The target is acetolactate synthase from the Telluria group: MNTEQRTFRLRLDRCSAMDAAEAVLATLRRGGVQLHAMRMAPGVHGMNLDLDVAAEGEDALVLARMRLCNLIGVLKIRVQSRAYAPI

The starting nanobody, numbered sequentially along its chain, is: EVQLVESGGGLVQPGRSLTLSCAASGFTVSTAPMGWYRQAPGKQRELVAAIIGGETYYADSVKGRFTISRDNAKNSIYLQMNSLRPEDTALYYCAREDLFSGGSLGLYWGQGTQVTVSS

A model of the two together, with the target as the first chain:
Amino acid sequence: MNTEQRTFRLRLDRCSAMDAAEAVLATLRRGGVQLHAMRMAPGVHGMNLDLDVAAEGEDALVLARMRLCNLIGVLKIRVQSRAYAPI
Amino acid sequence: EVQLVESGGGLVQPGRSLTLSCAASGFTVSTAPMGWYRQAPGKQRELVAAIIGGETYYADSVKGRFTISRDNAKNSIYLQMNSLRPEDTALYYCAREDLFSGGSLGLYWGQGTQVTVSS
Repeated sequence: MNTEQRTFRLRLDRCSAMDAAEAVLATLRRGGVQLHAMRMAPGVHGMNLDLDVAAEGEDALVLARMRLCNLIGVLKIRVQSRAYAPI
Repeated sequence: EVQLVESGGGLVQPGRSLTLSCAASGFTVSTAPMGWYRQAPGKQRELVAAIIGGETYYADSVKGRFTISRDNAKNSIYLQMNSLRPEDTALYYCAREDLFSGGSLGLYWGQGTQVTVSS
């Protein structure tokens, strides 16, 4: 029983970013994924959404990612190890 | 390198059954999170079923009718689809999750197999 932490880095469609962000958060909540931090800012190709998340076991995060790729307005998802920001 | 080839689609009448197959190469299915997605015309692609570790997950719309399974000897996963409805008509994709890398949206996908349920 391990707490897993990751950063989900999403690119959202600029025109539907609010709706997309809401759907992302609802999906994480329903999947039992804990939100530790959220950062949203305009980017060159859309709206960037970074989520620092945790869950009990990696499988919960894997399932969450599989569900997020269905969502309208989510253009790209990348996942990285959490909290290893060199700065 | 990583390749997924779906097969088993076709035209069937409502109430009938189909089994979809996904042959994998370039990785071992026993250790990878995998799933089946579908996309109907004009709709978003949706996760239909997933197998992660030893656990299975299903969309509400197919729960009780569809079963995902894994055959390690054939390096394949399957989707058994029972009691098919016209609403199940879609292009079905096999996918492998790769949390840190991979293709579009961090998933590797095959080319898909068409399932059409029509009387």

All structures and binding changes here come from computer prediction, and none is measured at the bench.

## Candidate 1: position 100

The mutation is F to S at position 100, in CDR3, where the ring rests against target R6 and Q80. Predicted binding is essentially unchanged, and the starting sequence remains the working design. S100 only grazes target S81, which suggests that the ring's contacts contribute little.

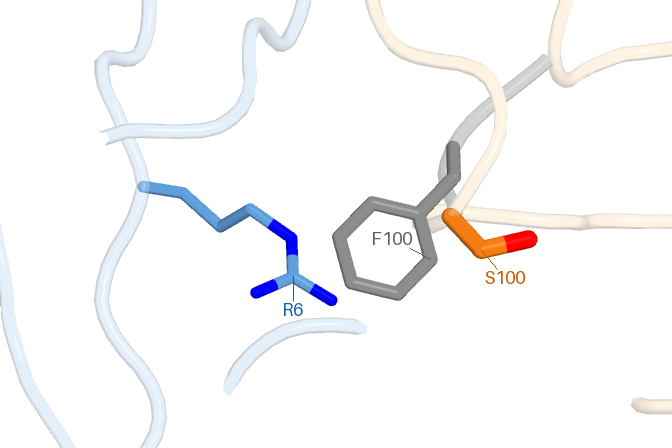
F to S at position 100 near target R6, with the old binder overlaid on the new pose (old side chain gray, new orange, target blue). Throughout, dashed lines are the polar contacts of just the one model drawn; the text goes by what most predictions agree on, which may be fewer bonds.

## Candidate 2: position 57

In CDR2, Y to F at position 57 removes the hydroxyl from a ring lying against target L63. The candidate scores level with the working design and is set aside. F57 still meets L63, so the hydroxyl appears dispensable in this background.

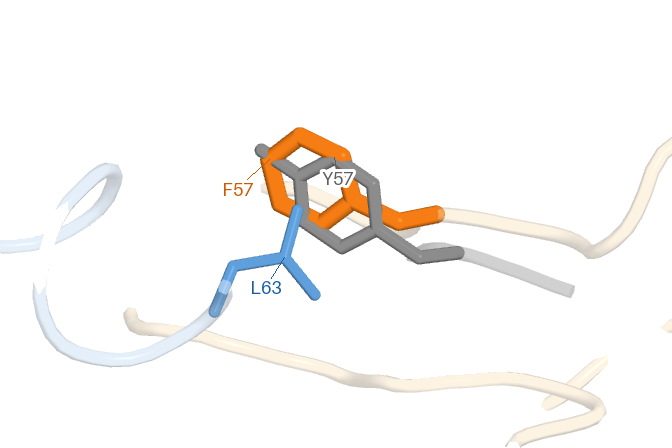
Y to F at position 57, beside target L63.

## Candidate 3: position 52

I to L at position 52 alters a CDR2 residue seated against target D59, V62 and L63. Predicted affinity falls, so I52 stays. The variant cannot be placed reliably on the target. Since both side chains are equally large and hydrophobic, this helical surface probably prefers the branching of isoleucine.

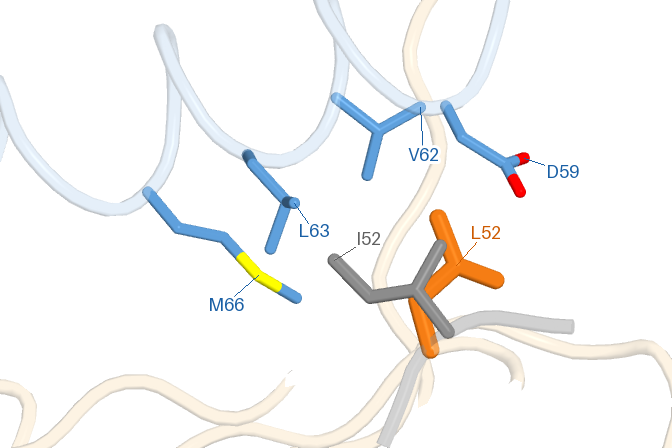
I to L at position 52, with target D59, V62, L63 and M66.

## Candidate 4: position 57

Y to N at position 57 replaces the ring on target L63 with a small amide. Predicted binding holds steady, and Y57 is retained. N57 touches L63 and hydrogen-bonds to target R67. Binder R45 and W109 pick up target N70 and C69, respectively, while binder L47 loses its backbone hydrogen bond to N70. These changes may cancel out.

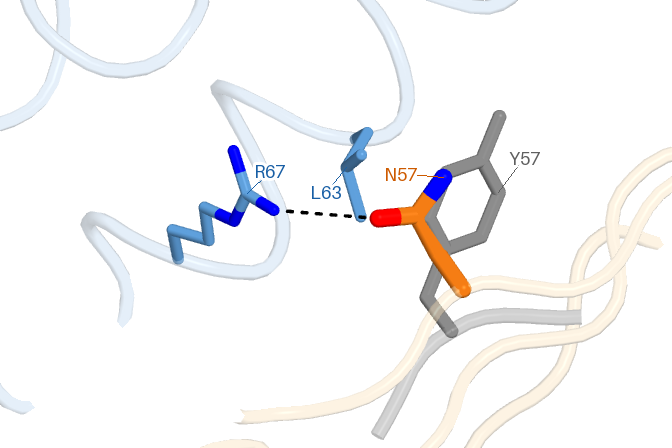
Y to N at position 57, with target L63 and R67.

## Candidate 5: position 57

Y to R at position 57 puts a positive charge where the ring meets target L63. This candidate is inferior by the score and is dropped. No dependable pose emerges. Given that neutral F and N are tolerated, a long cation may sit poorly near L63 and target R67.

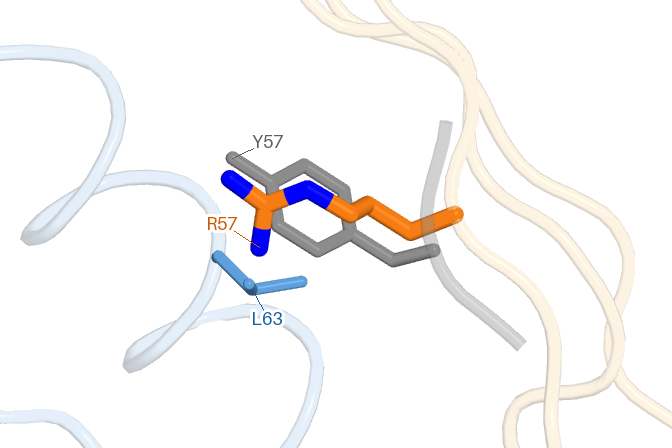
Y to R at position 57, beside target L63.

## Candidate 6: positions 98 and 99

CDR3 takes two mutations, D to E at position 98 and L to F at position 99. D98 brushes target R65, while L99 lies against target E58, V62, R65 and V79. Predicted affinity is about the same, and neither is kept. E98 remains marginal, F99 trades target E58 for R6, F8 and L61, and binder I52 reaches target M66. Broader contact alone does not seem to help.

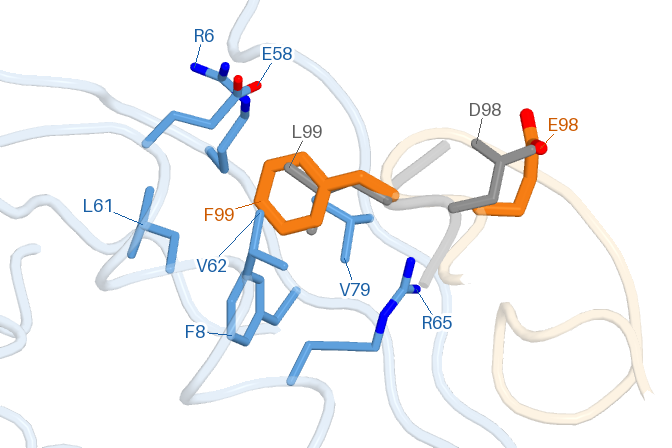
L to F at position 99 and D to E at position 98, with target R6, F8, E58, L61, V62, R65 and V79.

## Candidate 7: position 97

E to Q at position 97 neutralizes a CDR3 residue that forms a salt bridge with target R65 and touches target V62 and M66. Predicted binding is reduced, so E97 stays. The variant's placement is uncertain. Glutamine has nearly the shape of glutamate, which points to the charge as the important feature.

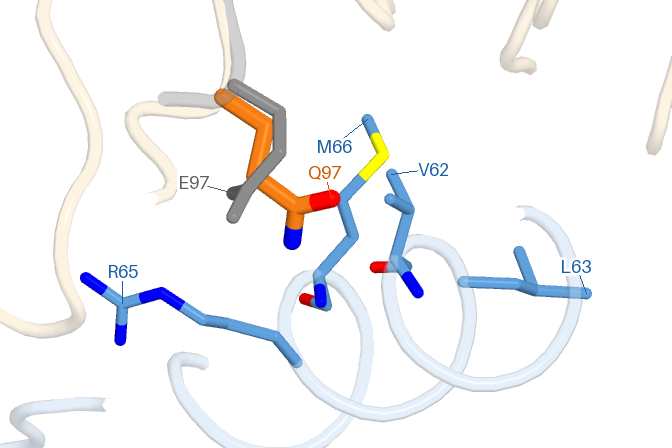
E to Q at position 97, overlaid on the earlier pose, with target V62, L63, R65 and M66.

## Candidate 8: position 35

G to I at position 35 adds bulk in CDR1, where glycine scarcely reaches target M66. The score hardly moves, and the mutation is left out. The nanobody adopts a different pose in which I35 has no consistent target partner, so the added hydrophobic surface apparently goes unused.

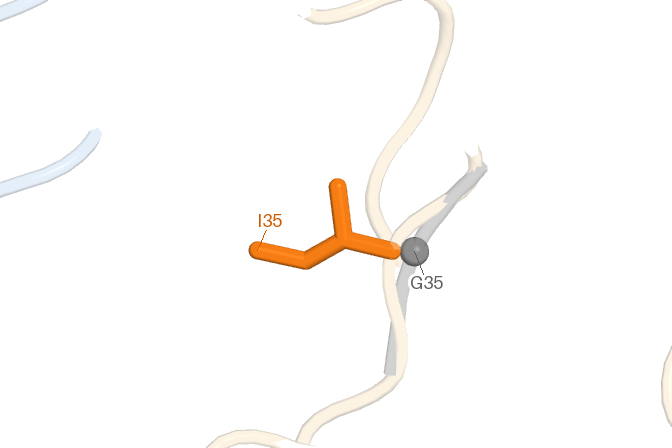
G to I at position 35, with the old binder overlaid on the new pose.

## Candidate 9: position 98

D to R at position 98 reverses a CDR3 charge in faint contact with target R65. Predicted binding is unchanged, as is the working design. R98 makes no lasting target contact, suggesting that this position does not act through charge pairing.

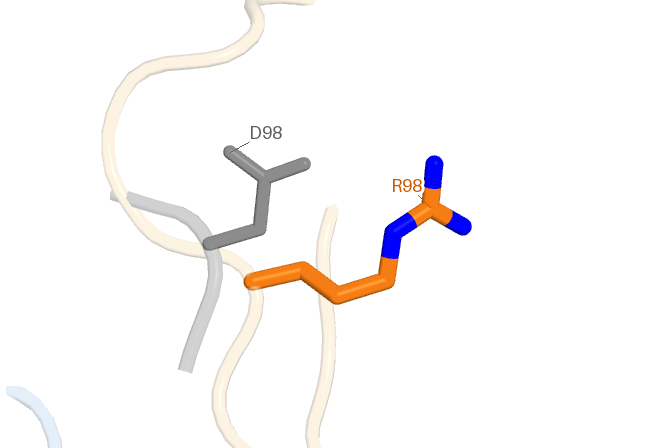
D to R at position 98 of the binder.

## Candidate 10: positions 53 and 99

G to L at position 53, in CDR2, accompanies L to I at position 99. G53 skims target D59, and L99 contacts target E58, V62, R65 and V79. The pair scores below the working design and is discarded. There is no trustworthy pose to inspect. Crowding near D59 or altered branching in CDR3 could be responsible.

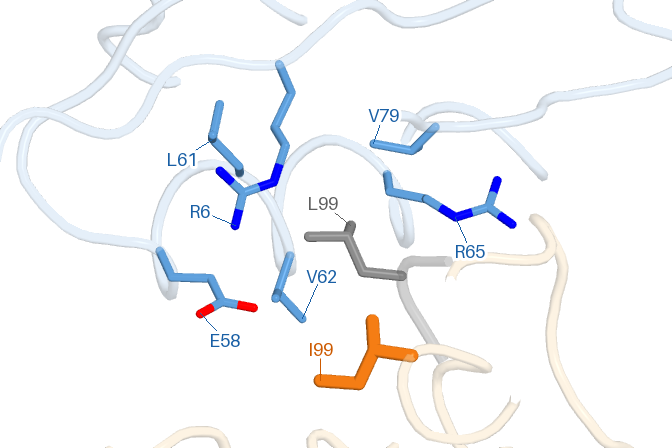
L to I at position 99, overlaid on the earlier pose, with target R6, E58, L61, V62, R65 and V79.

## Candidate 11: positions 55 and 105

This candidate combines E to R at position 55 with L to H at position 105. E55, in CDR2, has no stable target partner. L105, in CDR3, touches target C69 and K76 and makes a backbone hydrogen bond to target R65.

Predicted affinity rises sharply, and both mutations enter the working design. R55 forms a salt bridge with target D59, while H105 lies against target L75 and hydrogen-bonds to its backbone. Framework Y37 and R45 gain contact with target N70, and framework Q44 with target L71. Binder L47 loses its bond to N70, binder E97 leaves target V62, and binder F100 leaves target R6. Complementing the charge of D59 plausibly helps, but this comparison cannot divide the credit.

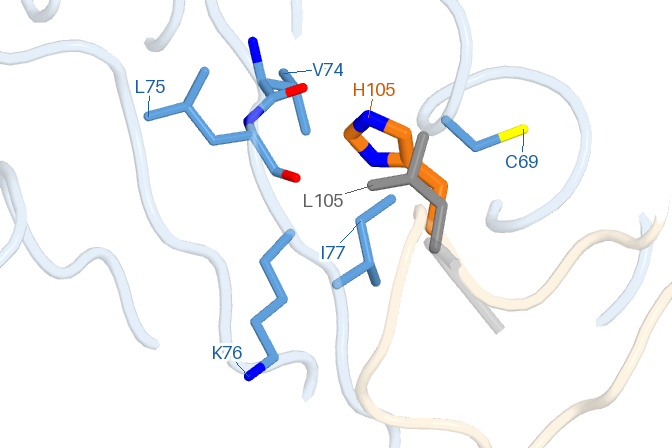
L to H at position 105, with target C69, V74, L75, K76 and I77.

## Candidate 12: position 99

L to D at position 99 introduces an acid where leucine now only skims target E58, V62 and R65. Predicted binding is reduced, and L99 remains. D99 just brushes R65. Binder I52 and F100 gain contacts, but binder R55 and Y57 lose their polar bonds to target D59, and binder L47 leaves target R67. An acid near E58 may unsettle the fit.

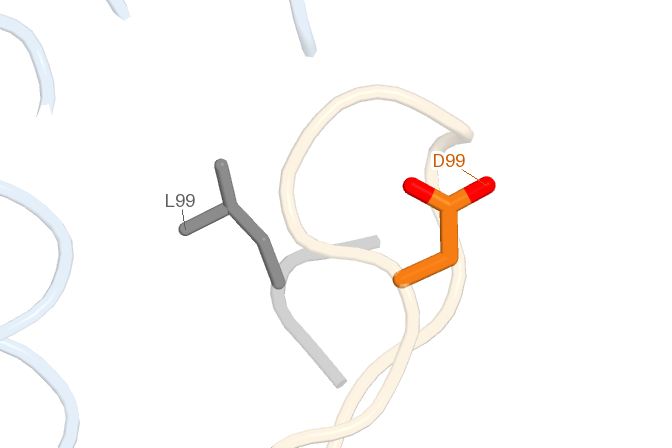
L to D at position 99, with the old binder overlaid on the new pose.

## Candidate 13: position 98

D to F at position 98 changes a residue that now makes a backbone hydrogen bond to target R65. The candidate is far superior by the score and becomes the working design.

F98 itself has no persistent target contact. The pose shifts: binder H105 now touches and hydrogen-bonds to R65, and binder R45 gains a backbone hydrogen bond to target N70. Binder Q44 and L47 release target L71 and M66, respectively. The ring may act indirectly by reshaping CDR3, though the contacts do not establish how.

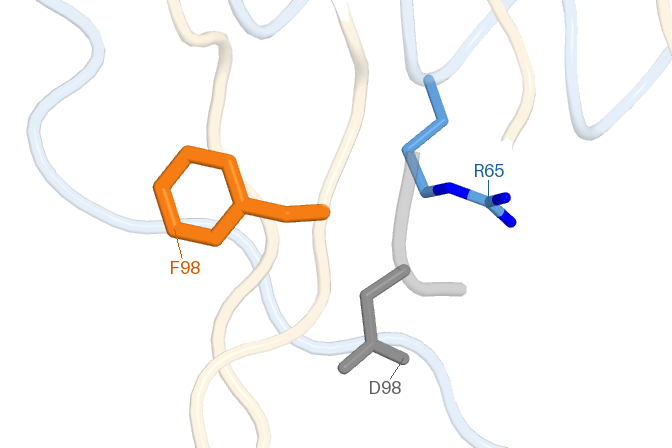
D to F at position 98, near target R65.

## Candidate 14: positions 55 and 106

R to D at position 55 comes with G to K at position 106. R55 pairs with target D59, and G106, in CDR3, lightly touches target C69. Predicted affinity falls steeply, and neither mutation is adopted. The complex has no well-defined pose. Repulsion between binder D55 and D59 is a likely contributor, although the lysine could also crowd the helix.

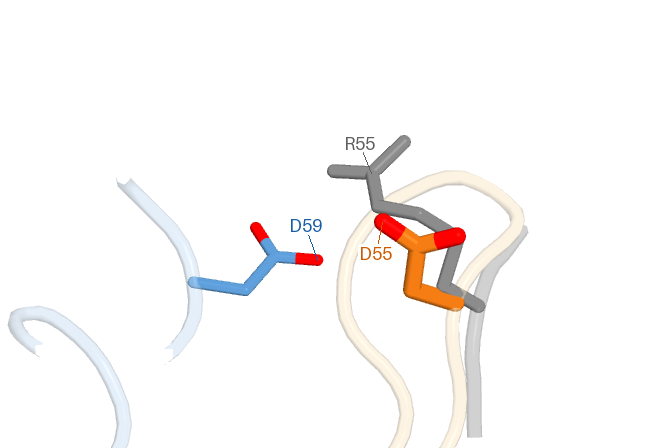
R to D at position 55, overlaid on the earlier pose, with target D59.

## Candidate 15: position 57

Y to A at position 57 removes a side chain that now hydrogen-bonds to target D59 and rests on both D59 and L63. The candidate scores far below the working design, which keeps Y57. In a shifted pose, A57 touches target D59, V62 and L63. Binder L47 and R55 gain contacts, but binder P33 loses V62, and binder Y37 and R45 lose interactions with target N70. Alanine may be too small to hold the nanobody's orientation.

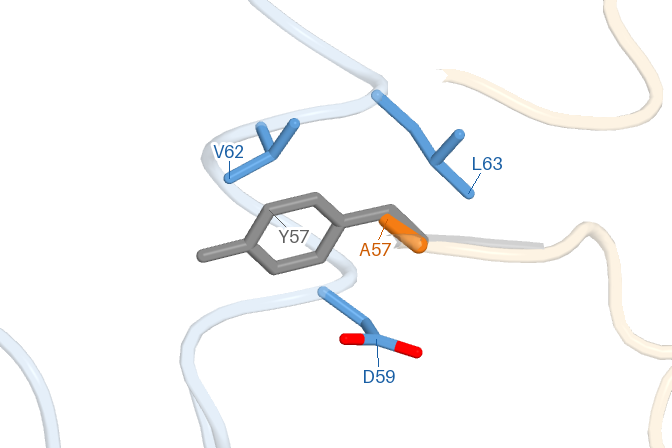
Y to A at position 57, with target D59, V62 and L63 and the old binder overlaid on the new pose.

## Candidate 16: position 105

H to L at position 105 restores the starting residue. H105 hydrogen-bonds to target R65, touches R65 and target V79, and pairs backbone to backbone with target I77. The reversion is inferior by the score, so H105 stays. L105 preserves the packing and backbone pairing but lacks the R65 hydrogen bond. Binder E97 and L107 also lose target M66 and N70, respectively. This isolates a contribution from histidine, probably through its polar ring.

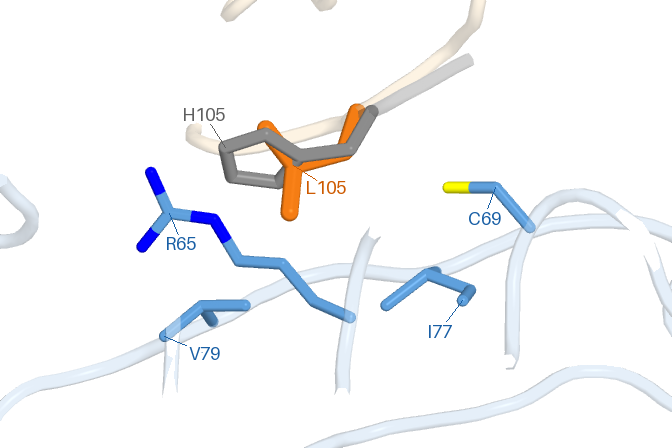
H to L at position 105, with target R65, C69, I77 and V79.

## Candidate 17: position 104

S to T at position 104 adds a methyl group to a CDR3 residue against K76, on a target strand. Predicted binding is effectively unchanged, and S104 is retained. T104 makes the same contact, so the methyl seems to add nothing.

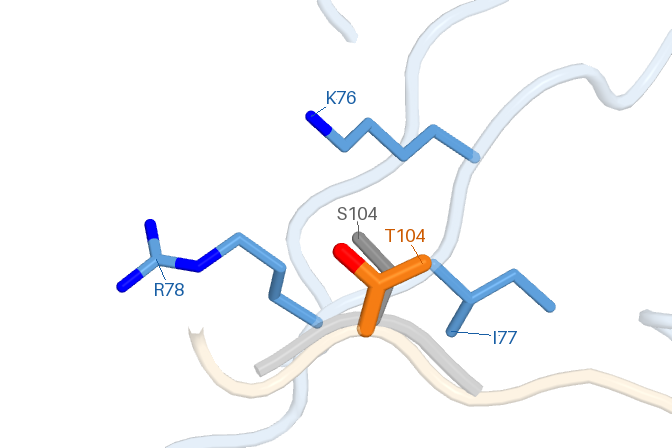
S to T at position 104, with target K76, I77 and R78.

## Candidate 18: position 97

E to W at position 97 substitutes a large aromatic for the acid that pairs with target R65 and touches target M66. Predicted binding is greatly reduced, and E97 stays. W97 lies against both but cannot form the salt bridge. Binder I52 gains M66, while binder R45, R55 and H105 lose polar bonds to target N70, D59 and R65, respectively. As with glutamine, the missing charge probably matters, and bulk may compound the loss.

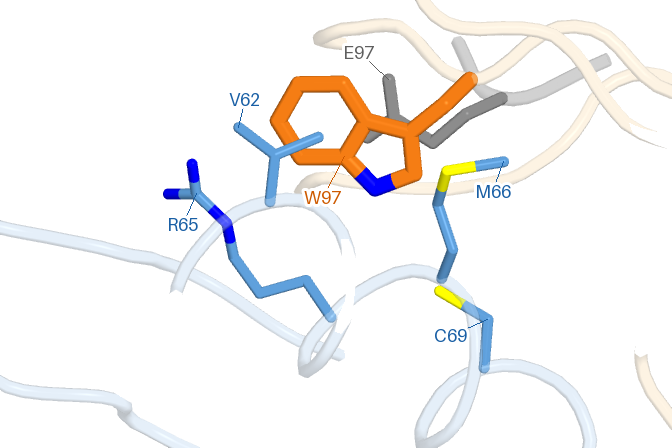
E to W at position 97, with target V62, R65, M66 and C69.

## The resulting design

Candidate 13 is the best overall and scores far above the start, carrying R55, F98 and H105: EVQLVESGGGLVQPGRSLTLSCAASGFTVSTAPMGWYRQAPGKQRELVAAIIGGRTYYADSVKGRFTISRDNAKNSIYLQMNSLRPEDTALYYCAREFLFSGGSHGLYWGQGTQVTVSS

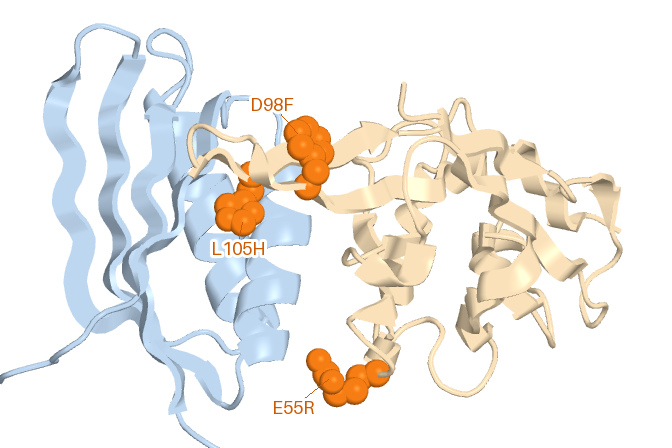
The final complex, with the target pale blue, the binder pale orange and side chains that differ from the start as orange spheres.

The predictions favor a binder that covers the hydrophobic helical patch at target V62, L63 and M66 while matching the charges beside it. Binder P33, A50, I52 and Y57 provide the cover, with isoleucine preferred to leucine at 52 and something larger than alanine at 57. For the charges, they favor a cation at binder position 55 facing target D59 and an acid at binder position 97 facing target R65. Histidine at 105 adds a hydrogen bond to R65 while its backbone pairs with the target strand at I77. Binder Y37, R45, L107 and W109 gather around target N70.

Phenylalanine is favored at binder position 98 despite lacking a steady contact, whereas positions 35, 100 and 104 tolerate the mutations tried. The predictions argue against removing the charge at 97, placing arginine or alanine at 57, or putting aspartate at 99, and probably against an acid at 55.